# Exploring an antibody interface with TsaE

The target is the tRNA threonylcarbamoyladenosine biosynthesis protein TsaE from Candidatus Kaiserbacteria.

Target sequence: MKVTEIKINSLEELDAYGIDLLTQLQIKDRDKAVVLALSGDLGAGKTTLVQTIARDLGVIEVVTSPTFVIMKQYETSDKYFSKLIHIDAYRIEDVTEMKPLGFENLLKQANTLICIEWAERIKPLLPKDTLTLELANNNNGTHTIKSHG

Starting antibody Fv, with heavy chain (HC) and light chain (LC) each numbered sequentially: VH: EVQLQESGPSLVKPSQTLSLTCSVTGDSVTSDWWSWIRKFPGNKLEYMGYINDEGNTYYHPSLKSRISITRDTSKNQYYLQLNSVTTEDTATYYCARMPLDYWGQGTSVTVSS VL: DIVLTQSPATLSVTPGDSVSLSCRASQSLYKALHWYQQKSHESPRLLIKYASELESGIPSRFSGSGSGTDFTLSINSVETEDFGMYFCQQSLMEPLTFGGGTKLEIK

Computed backbone of the complex, before any changes:
Amino acid sequence: MKVTEIKINSLEELDAYGIDLLTQLQIKDRDKAVVLALSGDLGAGKTTLVQTIARDLGVIEVVTSPTFVIMKQYETSDKYFSKLIHIDAYRIEDVTEMKPLGFENLLKQANTLICIEWAERIKPLLPKDTLTLELANNNNGTHTIKSHG
Amino acid sequence: EVQLQESGPSLVKPSQTLSLTCSVTGDSVTSDWWSWIRKFPGNKLEYMGYINDEGNTYYHPSLKSRISITRDTSKNQYYLQLNSVTTEDTATYYCARMPLDYWGQGTSVTVSS
Amino acid sequence: DIVLTQSPATLSVTPGDSVSLSCRASQSLYKALHWYQQKSHESPRLLIKYASELESGIPSRFSGSGSGTDFTLSINSVETEDFGMYFCQQSLMEPLTFGGGTKLEIK
């Protein structure tokens, strides 16, 4: 089964989901960057999920939406991922324009987790083994997460 | 119609704390992201940090041990506190809305004994 | 930190001339590069966002181009009100950084 769908009814459930998700990511090959791709509309919970993951990794800073920058980097205290890179691809109009950004070099970094919001904007650049989540806000305090992985 | 206005002392002694206020009209400090930027003698600009719509902050790494950005939603103001100043902190200080589309007039601060 | 290098440091022109100001980044910015004007005793004013998007209210004689590491601000037929400092600023990643500026002055 490569597609799963779950409903998140509370922040506690999101936290539990984040722990399970991080465990799945930590067993991947860490000789290169591990990529988590997040898609969904504004308010779908993408940034909140990244905040949950960052907290579990021991990131000291409060993780905020990259809204006015394209990427943020954080040091972690996690023994598997020493670095978290948070990318917002919302402003990317043409995937070929990501080459000058040096994204290929980011993908080569060991012990690095890269979380990409609006990842559908750069889908051709994503590693084949990228874990992809589609998030949706149900507009009743709950969220749906559909994973492809 | 968004307007920002800095206020605070023009002279601060070394080792003291610099405290500045930005008064915002035409927008709410809880609706947008609000920044402090400074311009040194010689026209060098430095982005100092922000406070976002949720009240979370970002600080330039070189300032992180001495800087605090806070807000008062009832007064529609946000603040810069820079501790342990030296003469190297002499600059014109600006408040600005992200993405730096509206700026205050700037306030000149001299750090001198 | 991303370093932005502006050139020339000073540009002396006669009103009516057309000019180009350069900003070079120490790493690729995609299009996350913005241009500001600062006249004497004024605050910075946003001119161009994301390399080429003209800010509302800015005269069409201003234009921006470039992507990656090399960016250009162009002013067609400089007017007397255009003299002052011009800064580029990047928003690829934190810390946000500015270039050292180009002074546009009357010849």

All structures and binding changes here are computational predictions, unconfirmed by measurement.

## The LC loops around target residues 69–73

Step 1. What happens with LC S91Y, E94Q and L96D together?

Result: Predicted affinity decreases sharply. No reliable pose emerges, so any explanation is an inference. LC E94Q removes the charge that pairs with target K72, while the tyrosine may crowd the backbone hydrogen bond between LC residue 91 and target I70. The starting design remains the parent sequence.

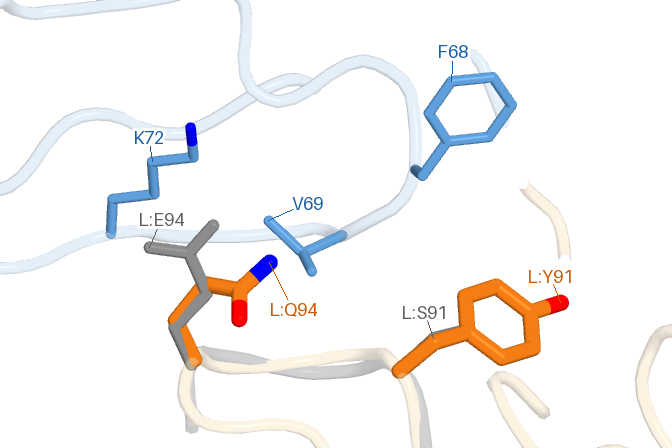
LC E94Q and S91Y overlaid on the parent pose near target F68, V69 and K72, with old side chains gray, new ones orange and target residues blue. Each close-up shows one of several predicted models, with close polar atoms joined by dashes; the text goes by what most predictions agree on, which may be fewer bonds.

Step 2. How does LC Y50D with E94W fare?

Result: The pair is computed to be strongly unfavorable. The model cannot place it confidently, possibly because it gives up both the ring against target R91 and the salt bridge to target K72.

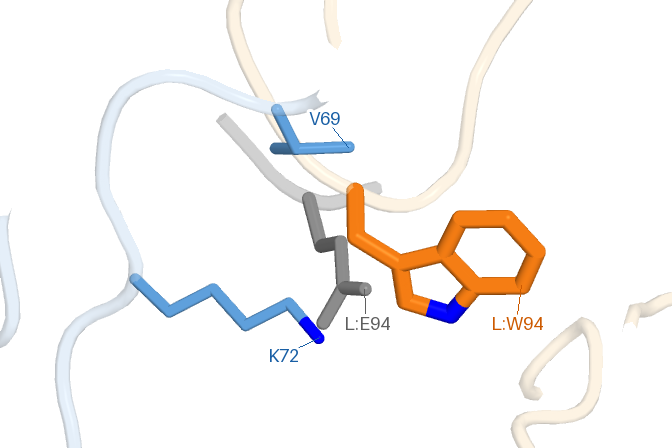
LC E94W beside target V69 and K72.

Step 3. What about LC S28D, L92F and M93L?

Result: This combination comes out ahead in the prediction and becomes the parent sequence. LC F92 keeps the backbone hydrogen bonds to target I70 and M71, and its packing shifts from I70 and L101 to I70 and M71. LC L93 reaches target Q73 as well as M71. LC residue 28 trades target P100 and L101 for K99, and LC Y30 gains contact with target M98. A closer fit around target M71 may contribute, but no single substitution can take the credit.

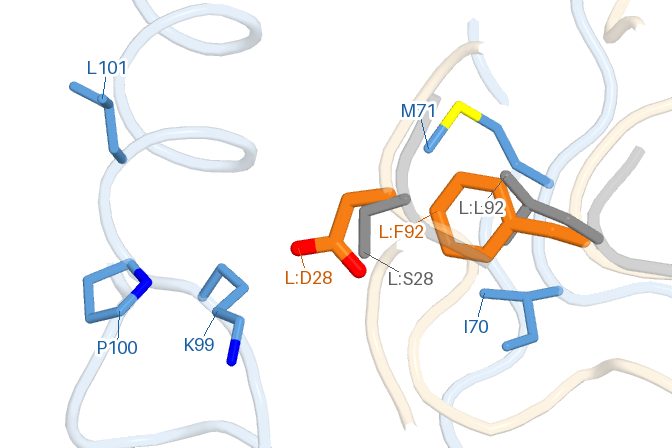
LC L92F and S28D with target I70, M71, K99, P100 and L101.

Step 4. What does LC L96I do?

Result: Predicted affinity increases, and the substitution is carried forward. Both side chains rest against target V69, so isoleucine's different branching may simply suit that hydrophobic spot. Elsewhere, LC K31 gains packing against target E97, while LC Y30 loses it against target I70.

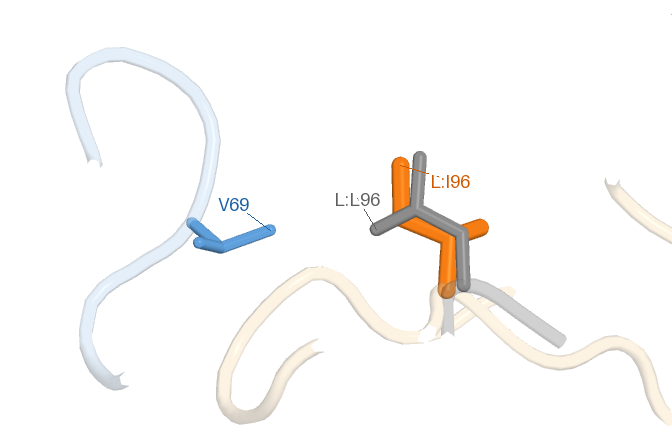
LC L96I next to target V69.

## CDR-L2 and target R91

Step 5. How does LC Y50R affect the design?

Result: It is predicted to weaken binding greatly. The tyrosine lies against target R91 and hydrogen-bonds to it, whereas the variant has no dependable pose. Repulsion between the arginines is a plausible cause.

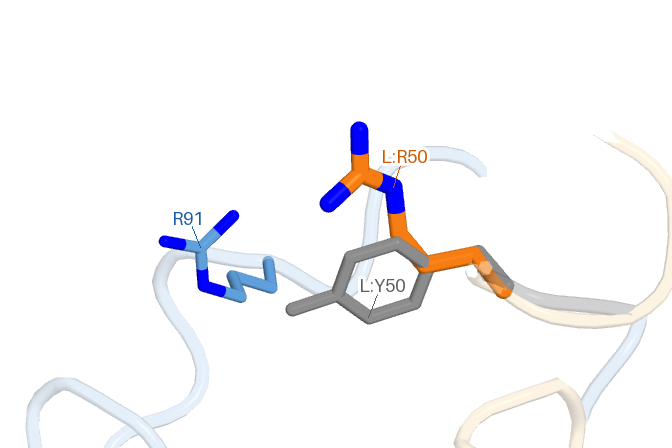
LC Y50R overlaid on the parent pose beside target R91.

Step 6. What happens with LC Y50Q?

Result: Glutamine comes out behind in the prediction. It only grazes target R91, losing tyrosine's packing and hydrogen bond, and LC E94 loses contact with target V69. A flexible polar side chain seems a poor stand-in for the ring.

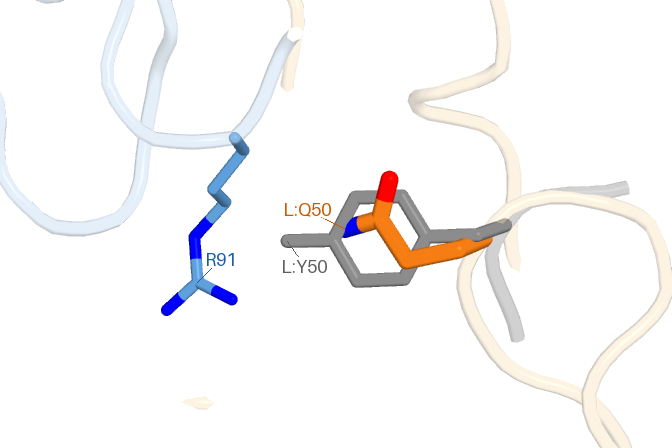
LC Y50Q beside target R91.

Step 7. How do HC V29I and LC Y50W fare together?

Result: The pair is computed to be favorable, and both join the parent sequence. LC W50 keeps the packing on target R91 without tyrosine's hydrogen bond. Its broad ring may offer arginine a better cation–π surface. HC residue 29 has no lasting target contact before or after, though an indirect contribution cannot be excluded.

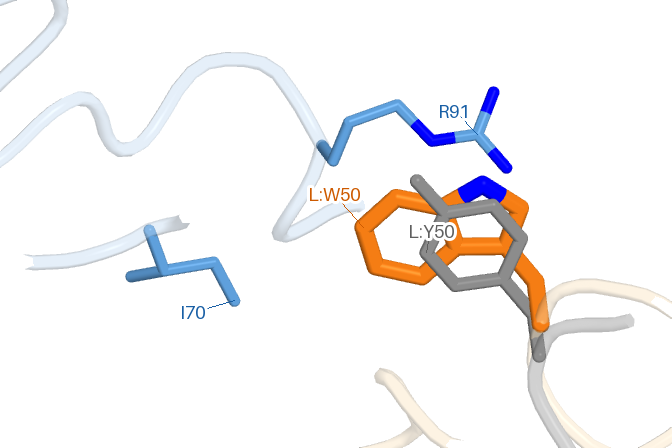
LC Y50W with target I70 and R91.

## CDR-L1 and neighboring loops

Step 8. What follows from HC P99K with LC Y30N and L93Q?

Result: Predicted affinity decreases steeply, and the complex cannot be modelled reliably. In the parent sequence, HC P99 meets target F68, LC Y30 lies against target I92, E97 and M98, and LC L93 touches target M71 and Q73. Making all these positions more polar probably sacrifices packing.

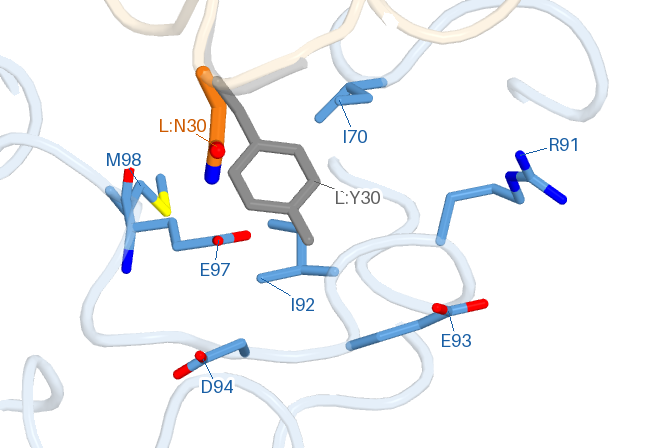
LC Y30N overlaid on the parent pose among target I92, E93, D94, E97 and M98.

Step 9. What about LC Y30W with W50E?

Result: These substitutions are expected to hurt badly. No trustworthy pose is available to separate their effects. LC residue 30 loses the hydroxyl that likely bonds to the backbone of target E93 and D94, while LC residue 50 loses its ring. Offering target R91 an opposite charge does not rescue the pair.

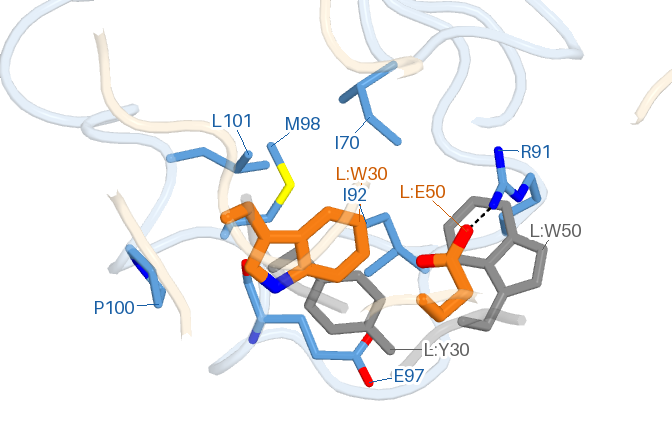
LC Y30W and W50E with target R91, I92, E97 and M98.

Step 10. What does the charge reversal LC D28R do?

Result: It is computed to be unfavorable. Aspartate touches target K99 and hydrogen-bonds to its backbone, while arginine bonds to the target P100 backbone and packs against P100 and L101. LC Y30 gains target I70 and L101, but packing is lost between HC W33 and target T67, and between LC K31 and target E97. A positive charge may be less welcome near target K99.

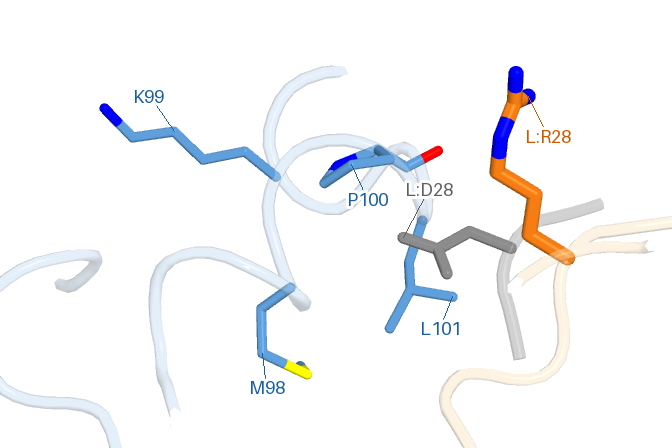
LC D28R alongside target M98, K99, P100 and L101.

Step 11. How does HC Y50W fare with LC D28S and S91N?

Result: The set is predicted to weaken binding. HC W50 touches target T64 but lacks tyrosine's hydrogen bonds to T64 and K72, and LC S28 makes no steady contact. LC N91 keeps its backbone bond to target I70, adding a bond to the F68 backbone and packing on V69. The losses apparently outweigh any benefit from those additions.

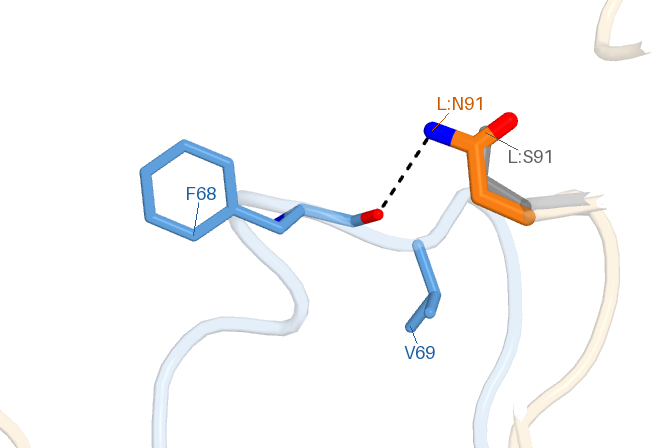
LC S91N near target F68 and V69.

Step 12. What happens with LC Y30E alone?

Result: It comes out far behind in the prediction, with no convincing pose. Glutamate removes the ring that packs into the target's I92–M98 loop and probably brings negative charge too close to target E93, D94 and E97.

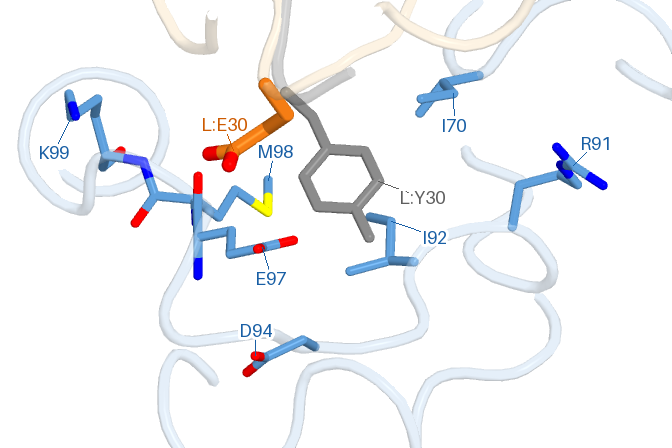
LC Y30E overlaid on the parent pose near target I92, D94, E97 and M98.

## Around target I70 and the adjoining strand

Step 13. What is the effect of LC W50F, E53N and S91W?

Result: Predicted affinity decreases by a wide margin, and the binding geometry is uncertain. A ring remains at LC position 50, but asparagine cannot replace the salt bridge from LC E53 to target R91. Tryptophan may also be too bulky beside target I70, as suspected for tyrosine in step 1.

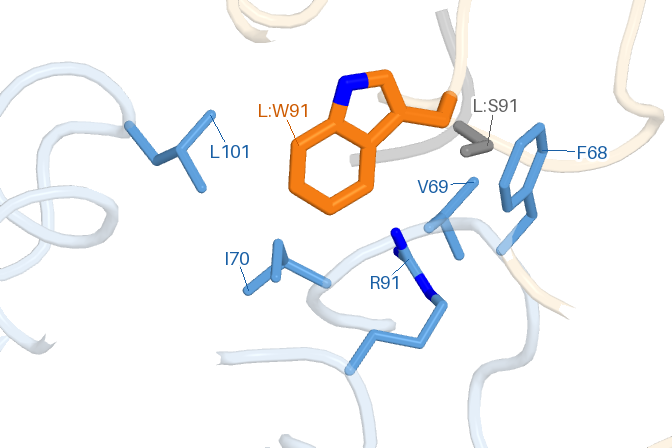
LC S91W among target F68, V69, I70, R91 and L101.

Step 14. What does LC A32L change?

Result: The substitution is computed to be highly unfavorable. Alanine only brushes target I70, and the leucine variant yields no reliable pose. There may be little room here, so a light contact need not signal a cavity to fill.

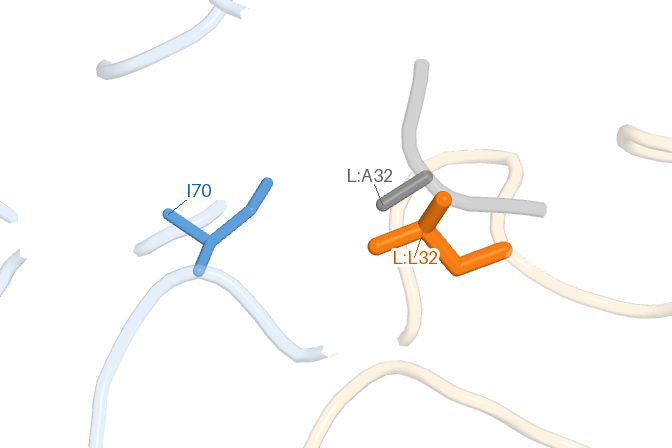
LC A32L beside target I70.

Step 15. How do LC D28L and E94Y fare?

Result: Together they are expected to hurt. LC Y94 keeps its other contacts and adds packing and a hydrogen bond at target P66, but forfeits the salt bridge to target K72. LC residue 28 moves from target K99 to P100 and loses its hydrogen bond. LC Y30 and F92 gain target L101, while Y30 loses target M98. The added packing seems not to repay the loss of the acidic side chains.

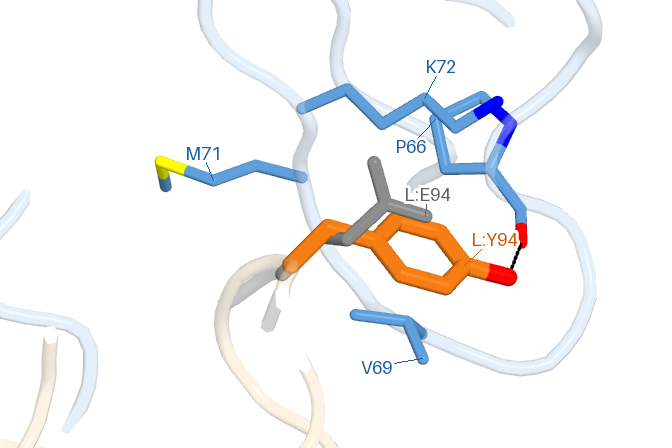
LC E94Y with target P66, V69, M71 and K72.

Step 16. What about LC L93N?

Result: It is predicted to weaken binding substantially. Asparagine still touches target M71 but no longer Q73. The hydrogen bond from HC Y50 to target T64 also disappears, as does the backbone bond between LC E94 and target M71. Leucine may help hold CDR-L3 in line with the target strand.

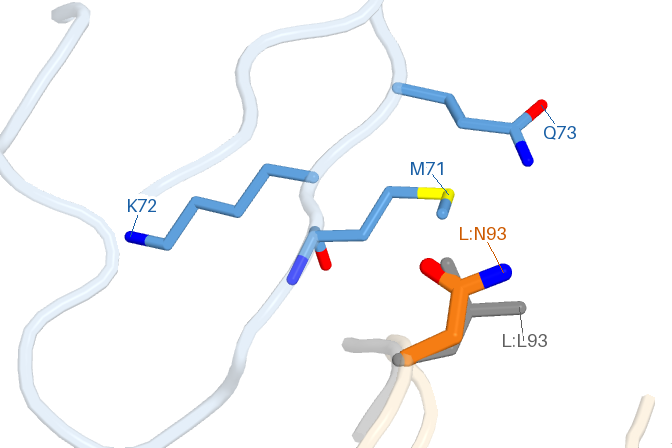
LC L93N beside target M71, K72 and Q73.

## The whole interface

The best design is the parent sequence from step 7, which comes out far ahead of the start in the prediction and has a confidently modelled interface. It carries HC V29I and LC S28D, Y50W, L92F, M93L and L96I.

Final sequence: VH: EVQLQESGPSLVKPSQTLSLTCSVTGDSITSDWWSWIRKFPGNKLEYMGYINDEGNTYYHPSLKSRISITRDTSKNQYYLQLNSVTTEDTATYYCARMPLDYWGQGTSVTVSS VL: DIVLTQSPATLSVTPGDSVSLSCRASQDLYKALHWYQQKSHESPRLLIKWASELESGIPSRFSGSGSGTDFTLSINSVETEDFGMYFCQQSFLEPITFGGGTKLEIK

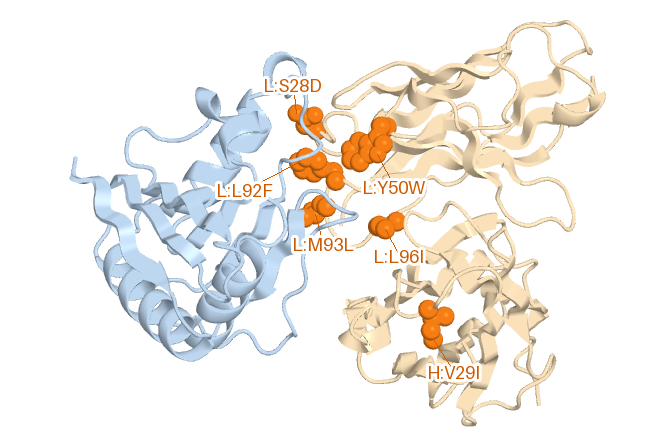
The final complex, with the target pale blue, the binder pale orange and side chains that differ from the start as orange spheres.

Along target V69–Q73, the predictions favor backbone pairing with CDR-L3, supported by hydrophobic LC F92, L93 and I96, with acidic LC E94 facing target K72. At target R91, they favor an aromatic ring at LC position 50 beside acidic LC E53. For the target's I92–K99 stretch, they favor LC Y30 and D28, with LC K31 pairing with target E97. The best design also retains HC Y50's hydrogen bonds and the packing of HC W33, M98 and P99 on target F68.

The predictions argue against arginine at LC 28 or 50, glutamine at LC 50, glutamate at LC 30, leucine at LC 32 and asparagine at LC 93. Large rings at LC 91 and loss of the charge at LC 94 also look unfavorable, though both appear only alongside other substitutions.